# Shaping a minibinder against a Bacteroidota thioredoxin

The target is thioredoxin from Bacteroidota.

Target sequence: MKKLMILAMMATVSLSACSQTKQDNPETANQTASVANTTVVSENTSKPVEMNTQMFIDNIVDYKNSKEWDYKGDKPAVIDFYATWCGPCKRLSPILEELASEYNGQINFYKIDVDKEQELAAVFGIQSIPMVLLIPKEGKPYVVQGLRPKAELKQAIDSTLIK

Starting minibinder: DVFEEVRRILRERGLGFALWLFEQNYRPYRRDPEAYRPVLERMAAANREMREAYEEAKRRVAAR

Predicted complex (target, then binder):
Amino acid sequence: MKKLMILAMMATVSLSACSQTKQDNPETANQTASVANTTVVSENTSKPVEMNTQMFIDNIVDYKNSKEWDYKGDKPAVIDFYATWCGPCKRLSPILEELASEYNGQINFYKIDVDKEQELAAVFGIQSIPMVLLIPKEGKPYVVQGLRPKAELKQAIDSTLIK
Amino acid sequence: DVFEEVRRILRERGLGFALWLFEQNYRPYRRDPEAYRPVLERMAAANREMREAYEEAKRRVAAR
């Protein structure tokens, strides 16, 4: 209950940097006018984002230069390792789209095609797909192997990523 | 076993990330080496610290 204040903060929404930073304007106008512009934010993050190796290095961890898991993101993340030929992956996809919408603004959802990103798949030792990586803000990631019901995935996300 | 030695070396060197990655496939490897040896070899090729540990492990096993 007390953490609801952070949600009311909608700080991400009302304070978005889309304010005219180079102009000398006070940012209060952003709070009033941004109502019309905030829809863009929701649309940008409502589905898992396709991620390539460079995006992974830039937004998750630079596995080439880091000896430690040093997660770069400001929010927890969920990554779906998949392939277009994988039947269970296709069944998981709509489940993750629902979860991405439900956690919009709290958790970043990504998906990675293992056929296109073979080096990254090798780094993680992907043997079977789907594999879902649950990345908390701090600590080591958690692996969910295989297709799971939405309720099971949601509970895993809540217990590992929402704290 | 070379891969048991890899695991030991990664722990000795304090490489917690590499060790965590390695262990995801080492446990299944113990049950089915034929299926998982190629996986562990690909991981070692793709991860510098694992590769260095793998080369050292081969030397240690060869020296007994």

All structures and effects on binding here are computed predictions, not measurements.

## The central helices

Trial 1. What does Leu15Glu/Leu21Pro/Gln24Arg/Glu52Arg do to the starting design, our reference? Binder Leu15 and Leu21 rest on target Lys67 and Phe124, Gln24 grazes target Val143, and Glu52 has no steady partner.

Result: Computed binding goes down, with no reliable pose. Proline may disrupt helix 2.

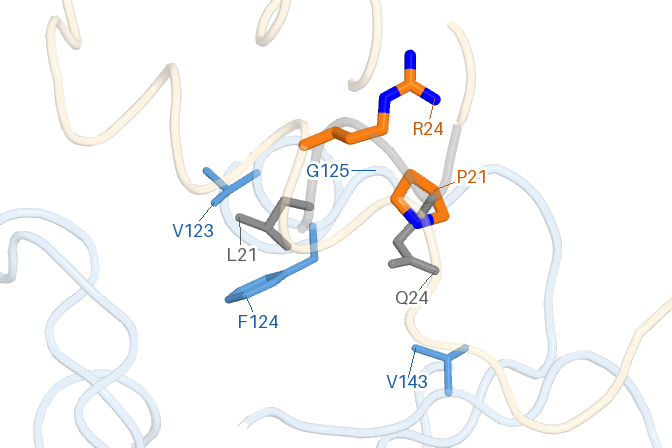
Leu21Pro/Gln24Arg near target Phe124 and Val143, with old side chains gray, new ones orange and target residues blue. In every panel, a dashed line is a polar contact in that particular model; the discussion ignores those that don't recur across predictions.

Trial 2. What about Leu21Asp/Arg42Asp/Met43Gln/Asn47Asp? Besides Leu21's contact, Met43 lies on target Gly125, while Arg42 and Asn47 skim the target around Ala122 and Val123.

Result: This is predicted to destabilize the complex. Placement is uncertain, but carboxylates probably suit this nonpolar patch poorly.

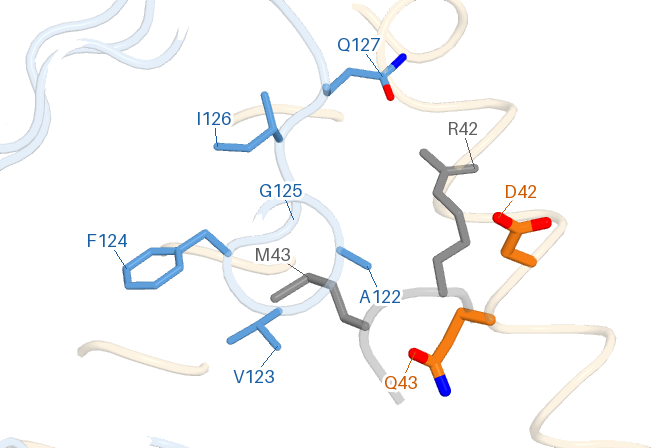
Met43Gln/Arg42Asp overlaid on the reference pose, near target Ala122 and Gly125.

Trial 3. How does Phe17Tyr/Asn25Thr/Ala35Ile/Asn47Phe fare? Phe17 meets target Tyr63, Glu68 and Trp69, and Asn25 hydrogen-bonds to the target's Gly125 backbone. Ala35 and Asn47 touch only lightly.

Result: By the model, it is less likely to bind. No clear pose emerges; shorter threonine may miss Asn25's bond.

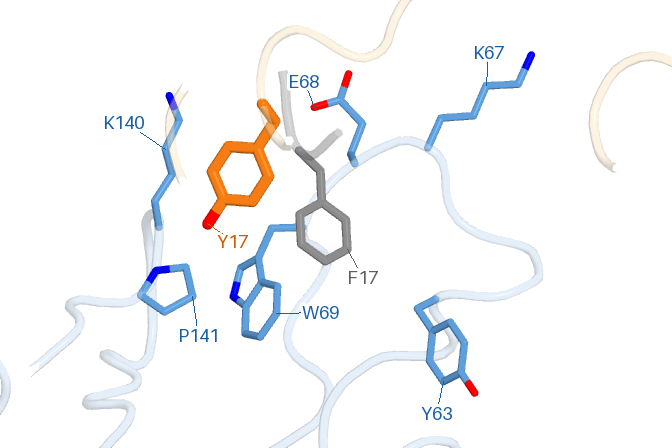
Phe17Tyr overlaid on the reference pose, beside target Tyr63 and Trp69.

Trial 4. What follows from Val39Ile/Arg42Ala/Met43Leu in helix 3? Val39 and Met43 share target Gly125, and Val39 and Arg42 reach target Gln127.

Result: Computed binding falls, and the docking is unresolved. The new branched shapes may fit less well.

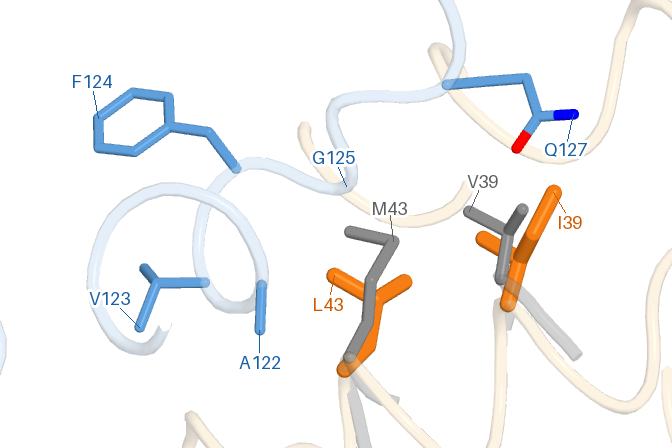
Val39Ile/Met43Leu overlaid on the reference pose, near target Gly125 and Gln127.

Trial 5. And Leu15Val/Arg42Met/Asn47Tyr? Leu15 leans on target Lys67, while Arg42 and Asn47 only brush the target.

Result: The changes are predicted to stabilize the complex, giving a new reference. Val15 keeps its contact, Met42 covers target Ala122 and Gly125, and Tyr47 meets target Tyr63 and Val123. Added nonpolar packing plausibly outweighs the contacts lost by binder Tyr36 and Val39. Asn25's bond shifts to the target's Phe124 backbone.

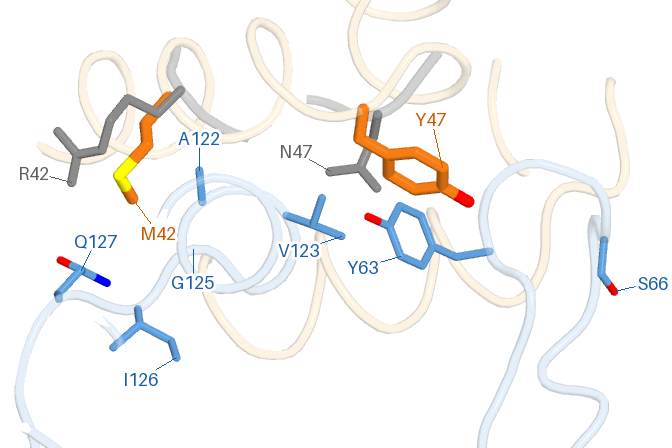
Arg42Met/Asn47Tyr beside target Tyr63, Ala122, Val123 and Gly125.

## Around the target's Lys67 loop

Trial 6. What does Gly16Asp/Phe17Ile/Glu49Trp/Met50Ile do? Gly16 and Phe17 bond backbone to backbone with target Lys67, and Phe17 packs against the surrounding loop. Glu49 and Met50 lack steady contacts.

Result: Computed binding goes up, and this becomes the reference. Both backbone bonds survive, Ile17 adds packing on target Ser66 and Lys67, and Trp49 also lies against Lys67. Tyr47 gains a hydrogen bond to the target's Tyr63 backbone, while Ile50 stays clear. A snugger hold on the loop is the likely benefit.

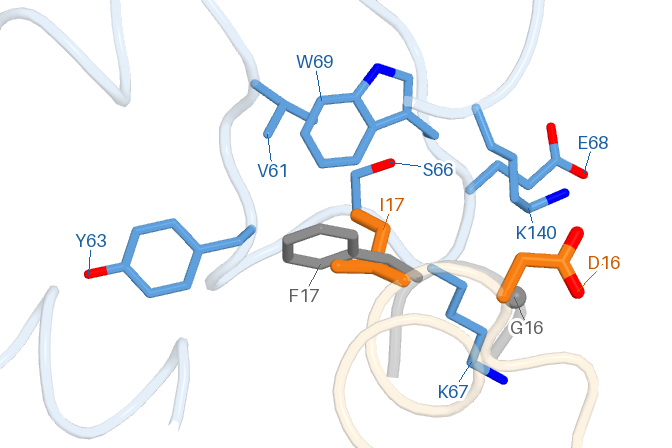
Phe17Ile/Gly16Asp beside target Tyr63, Ser66, Lys67 and Trp69.

Trial 7. How about Arg13Trp/Tyr29Thr/Tyr47Leu? Arg13 and Tyr29 graze target Lys67 and Gln127; Tyr47 holds target Tyr63 and Val123.

Result: The design is far less likely to bind, by the model, and has no dependable pose. Losing Tyr47's ring and hydroxyl may matter.

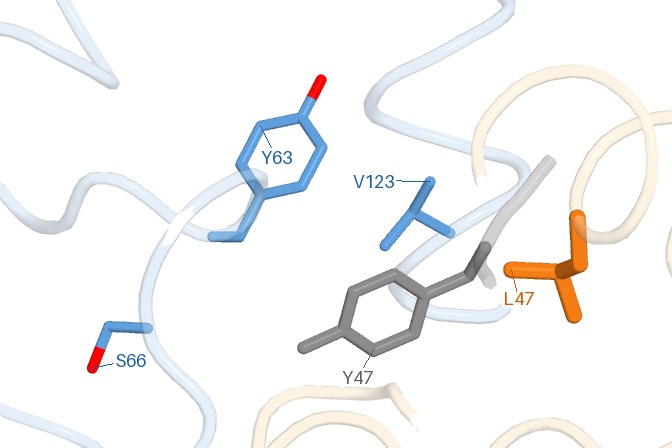
Tyr47Leu near target Tyr63 and Val123.

## The patch around target Phe124

Trial 8. What comes of Arg13Gln/Leu21Arg/Asn25Tyr/Ala46Glu? Leu21 and Ala46 together cover target Ala122 through Phe124, Asn25 bonds to the backbone there, and Arg13 is peripheral.

Result: Predicted binding drops sharply, leaving the placement unclear. Burying charges against nonpolar residues is probably costly.

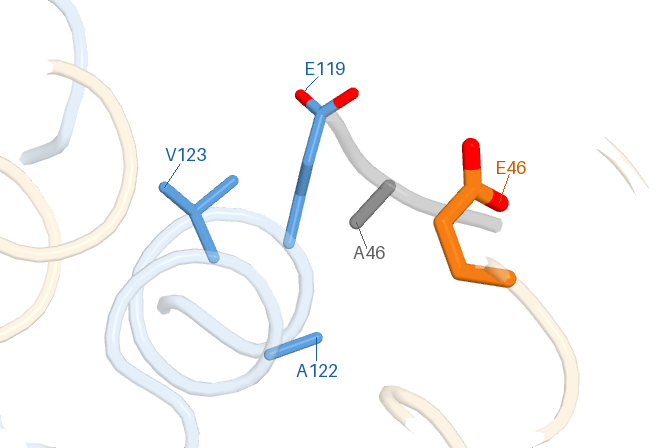
Ala46Glu overlaid on the reference pose, near target Glu119, Ala122 and Val123.

Trial 9. What about Val15Trp/Trp20Glu/Gln24Asp? Val15 touches target Lys67. Trp20 spans target Lys140, Pro141 and Val143, the last of which Gln24 skims.

Result: This is predicted to destabilize the complex greatly. No trustworthy pose remains; glutamate presumably cannot replace tryptophan's broad face.

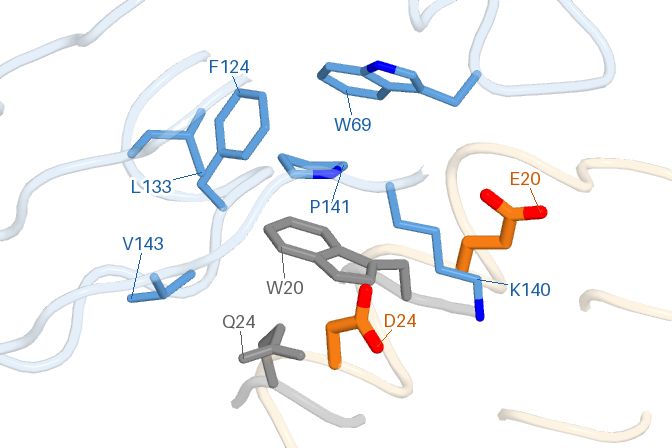
Trp20Glu/Gln24Asp near target Lys140, Pro141 and Val143.

Trial 10. And Asn25Arg/Ala46Pro/Tyr47Asn? Asn25 and Tyr47 bond to the target's backbone, and Ala46 sits against target Ala122 and Val123.

Result: Computed binding plunges, without a settled pose. Both bonds are at risk, and proline may distort helix 3.

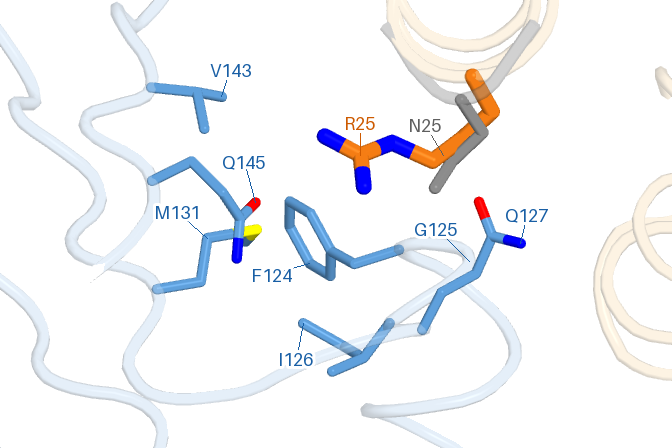
Asn25Arg near target Phe124 and Gly125.

Trial 11. How does Gly14Leu/Asp16Glu/Asn25Leu fare? Gly14 grazes target Lys67, Asp16 bonds to its backbone, and Asn25 to that of target Phe124.

Result: The model makes binding much less likely and cannot place the binder reliably. Leucine lacks asparagine's hydrogen-bonding amide, though replacing glycine could also strain the binder's loop.

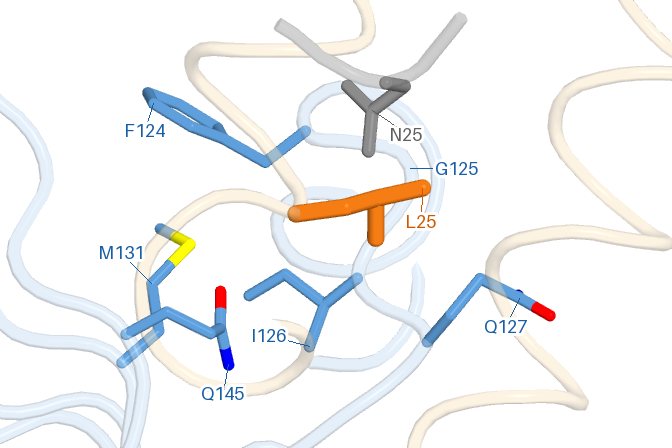
Asn25Leu overlaid on the reference pose, near target Phe124 and Gly125.

## The flanking contacts

Trial 12. What does Arg13Val/Trp20Leu/Trp49Tyr do? Arg13 and Trp49 touch target Lys67, and Trp20 covers target Lys140, Pro141 and Val143.

Result: Computed binding goes down steeply. Val13 and Tyr49 keep similar contacts, but Leu20 retains only Pro141, suggesting that this site needs a larger surface.

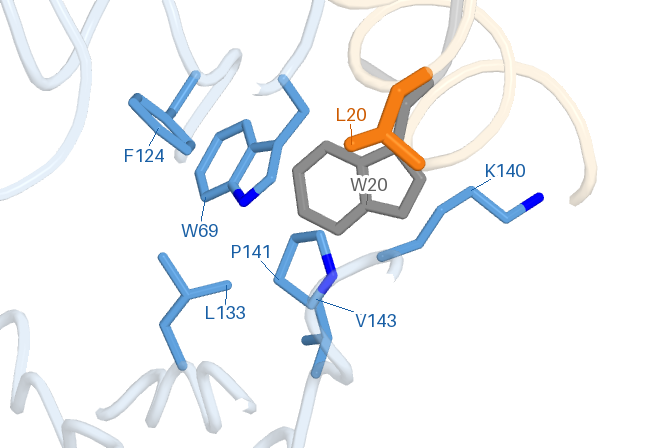
Trp20Leu beside target Lys140, Pro141 and Val143.

Trial 13. What happens with Asp16Gly/Ile17Phe/Met42Arg/Trp49Tyr? Asp16, Ile17 and Trp49 surround target Lys67, while Met42 covers target Ala122 and Gly125.

Result: A large destabilization is predicted. Gly16 adds a backbone bond to target Glu68, and Tyr49 keeps its contact. However, Phe17 loses packing on target Ser66 and Lys67, Arg42 only grazes the target, and binder Ala46 and Tyr47 shed contacts. Looser packing probably outweighs the extra bond.

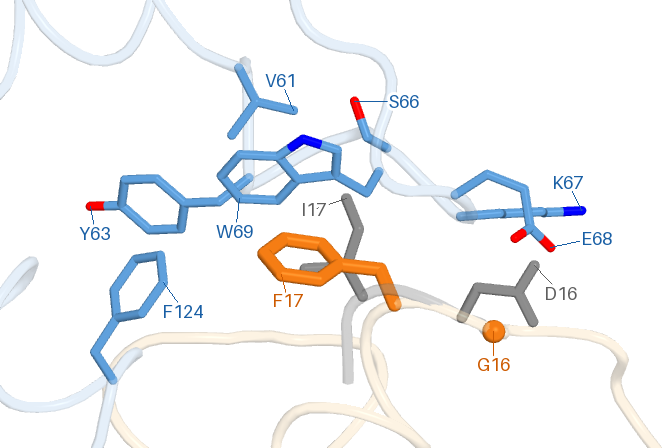
Ile17Phe/Asp16Gly beside target Ser66, Lys67 and Glu68.

Trial 14. What of Ile17Phe/Asn25Ala/Tyr47Asn/Trp49Pro? Ile17 and Trp49 press on the target's Lys67 loop; Asn25 and Tyr47 supply hydrogen bonds.

Result: Binding becomes far less likely, by the model. With the pose undetermined and several contacts disturbed, no single cause stands out.

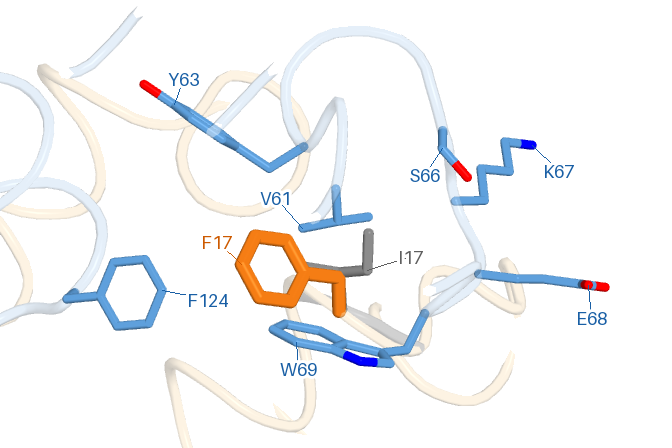
Ile17Phe overlaid on the reference pose, near target Tyr63, Lys67 and Trp69.

Trial 15. How about Leu21Ala/Ala46Gly/Trp49Phe? Leu21 and Ala46 share target Val123, and Trp49 rests on target Lys67.

Result: Computed binding falls markedly. All three smaller residues make only glancing contact. Ile17 picks up target Val61 and Trp20 target Phe124, apparently too little to compensate.

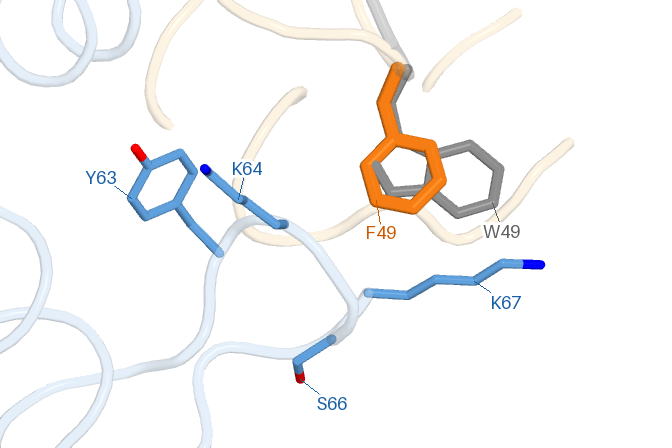
Trp49Phe near target Tyr63, Lys64, Ser66 and Lys67.

## Helix 2 and the rim

Trial 16. What does Leu21Ile/Asn25Met/Tyr47Lys bring? Leu21 and Asn25 engage target Phe124, and Tyr47 engages target Tyr63.

Result: The complex is predicted to be much less stable, with no firm pose. Losing two hydrogen-bonding partners may explain this, so isoleucine cannot be judged alone.

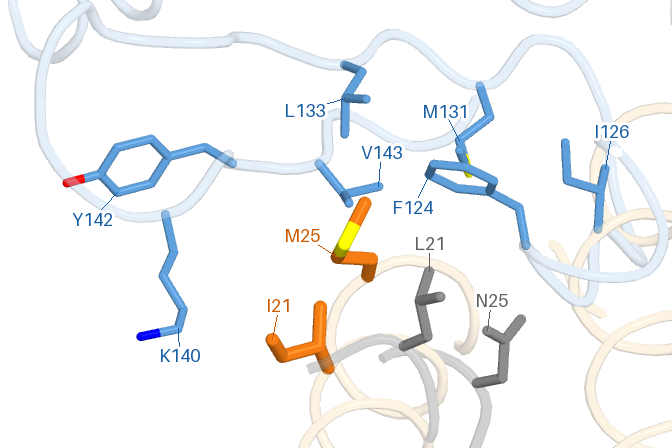
Asn25Met/Leu21Ile overlaid on the reference pose, near target Phe124 and Ile126.

Trial 17. And Val15Lys/Gln24Tyr/Tyr47Leu? Val15 touches target Lys67, Gln24 skims target Val143, and Tyr47 holds target Tyr63 and Val123.

Result: Predicted binding declines heavily, and the docking is uncertain. Tyr47 is again missing, and Lys15 could repel target Lys67.

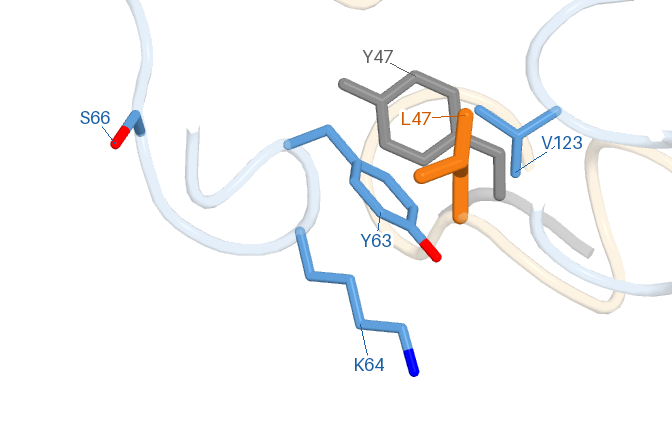
Tyr47Leu near target Tyr63, Lys64 and Val123.

Trial 18. What does Gln24Ile/Val61Leu/Ala62Arg do? Gln24 brushes target Val143, while binder Val61 and Ala62 make no steady target contact.

Result: By the model, the design is more likely to bind, and it becomes the reference. The changed positions gain no contacts, so they do not directly explain the improvement. Trp20 trades target Val143 for Trp69 and Phe124, perhaps a better aromatic fit.

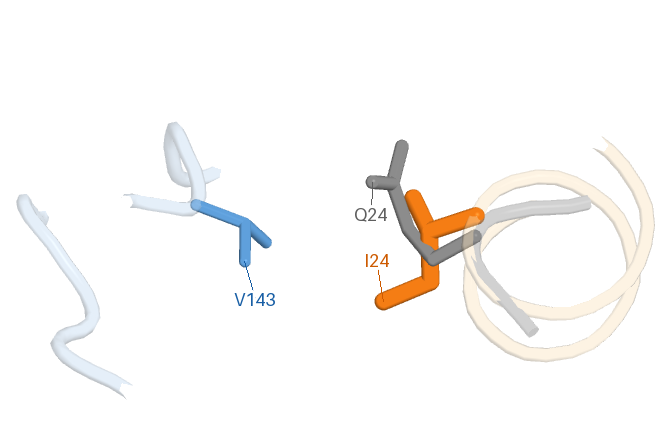
Gln24Ile beside target Val143.

## The whole interface

The best design combines trials 5, 6 and 18. It has a confidently modelled interface and is predicted to bind far better than the start.

Its sequence: DVFEEVRRILRERGVDIALWLFEINYRPYRRDPEAYRPVLEMMAAAYRWIREAYEEAKRRLRAR

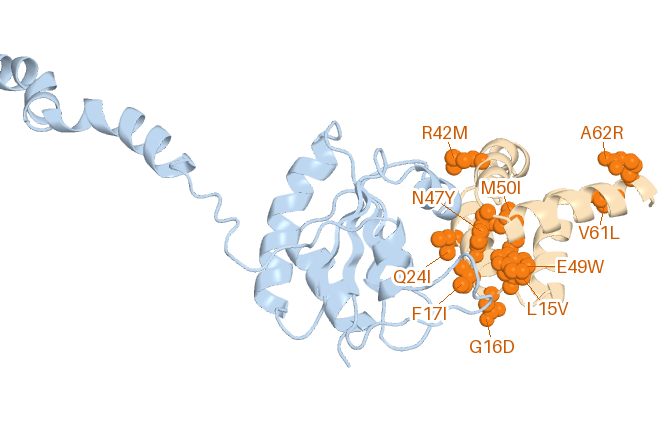
The final complex, with the target pale blue, the binder pale orange and side chains differing from the start as orange spheres.

Every trial makes several changes at once, so preferences at single positions are inferences.

At the target's Lys67 loop, the predictions favor backbone hydrogen bonds from binder positions 16 and 17, with Ile17, Val15 and Trp49 packed around it. In the best design, Asp16 also forms a salt bridge with target Lys140, and the broad ring of Trp20 spans target Trp69, Phe124, Lys140 and Pro141.

Across target Ala122 through Gly125, they favor nonpolar side chains: Leu21, Met42, Met43 and small Ala46. Hydrogen bonds border this patch, from Asn25 to the target's Phe124 backbone, Tyr47 to its Tyr63 backbone and Tyr29 to its Gln127.

The predictions argue against charges on that patch, prolines in the contacting helices, shrinking Trp20, Leu21 or Trp49, and replacing Asn25 or Tyr47.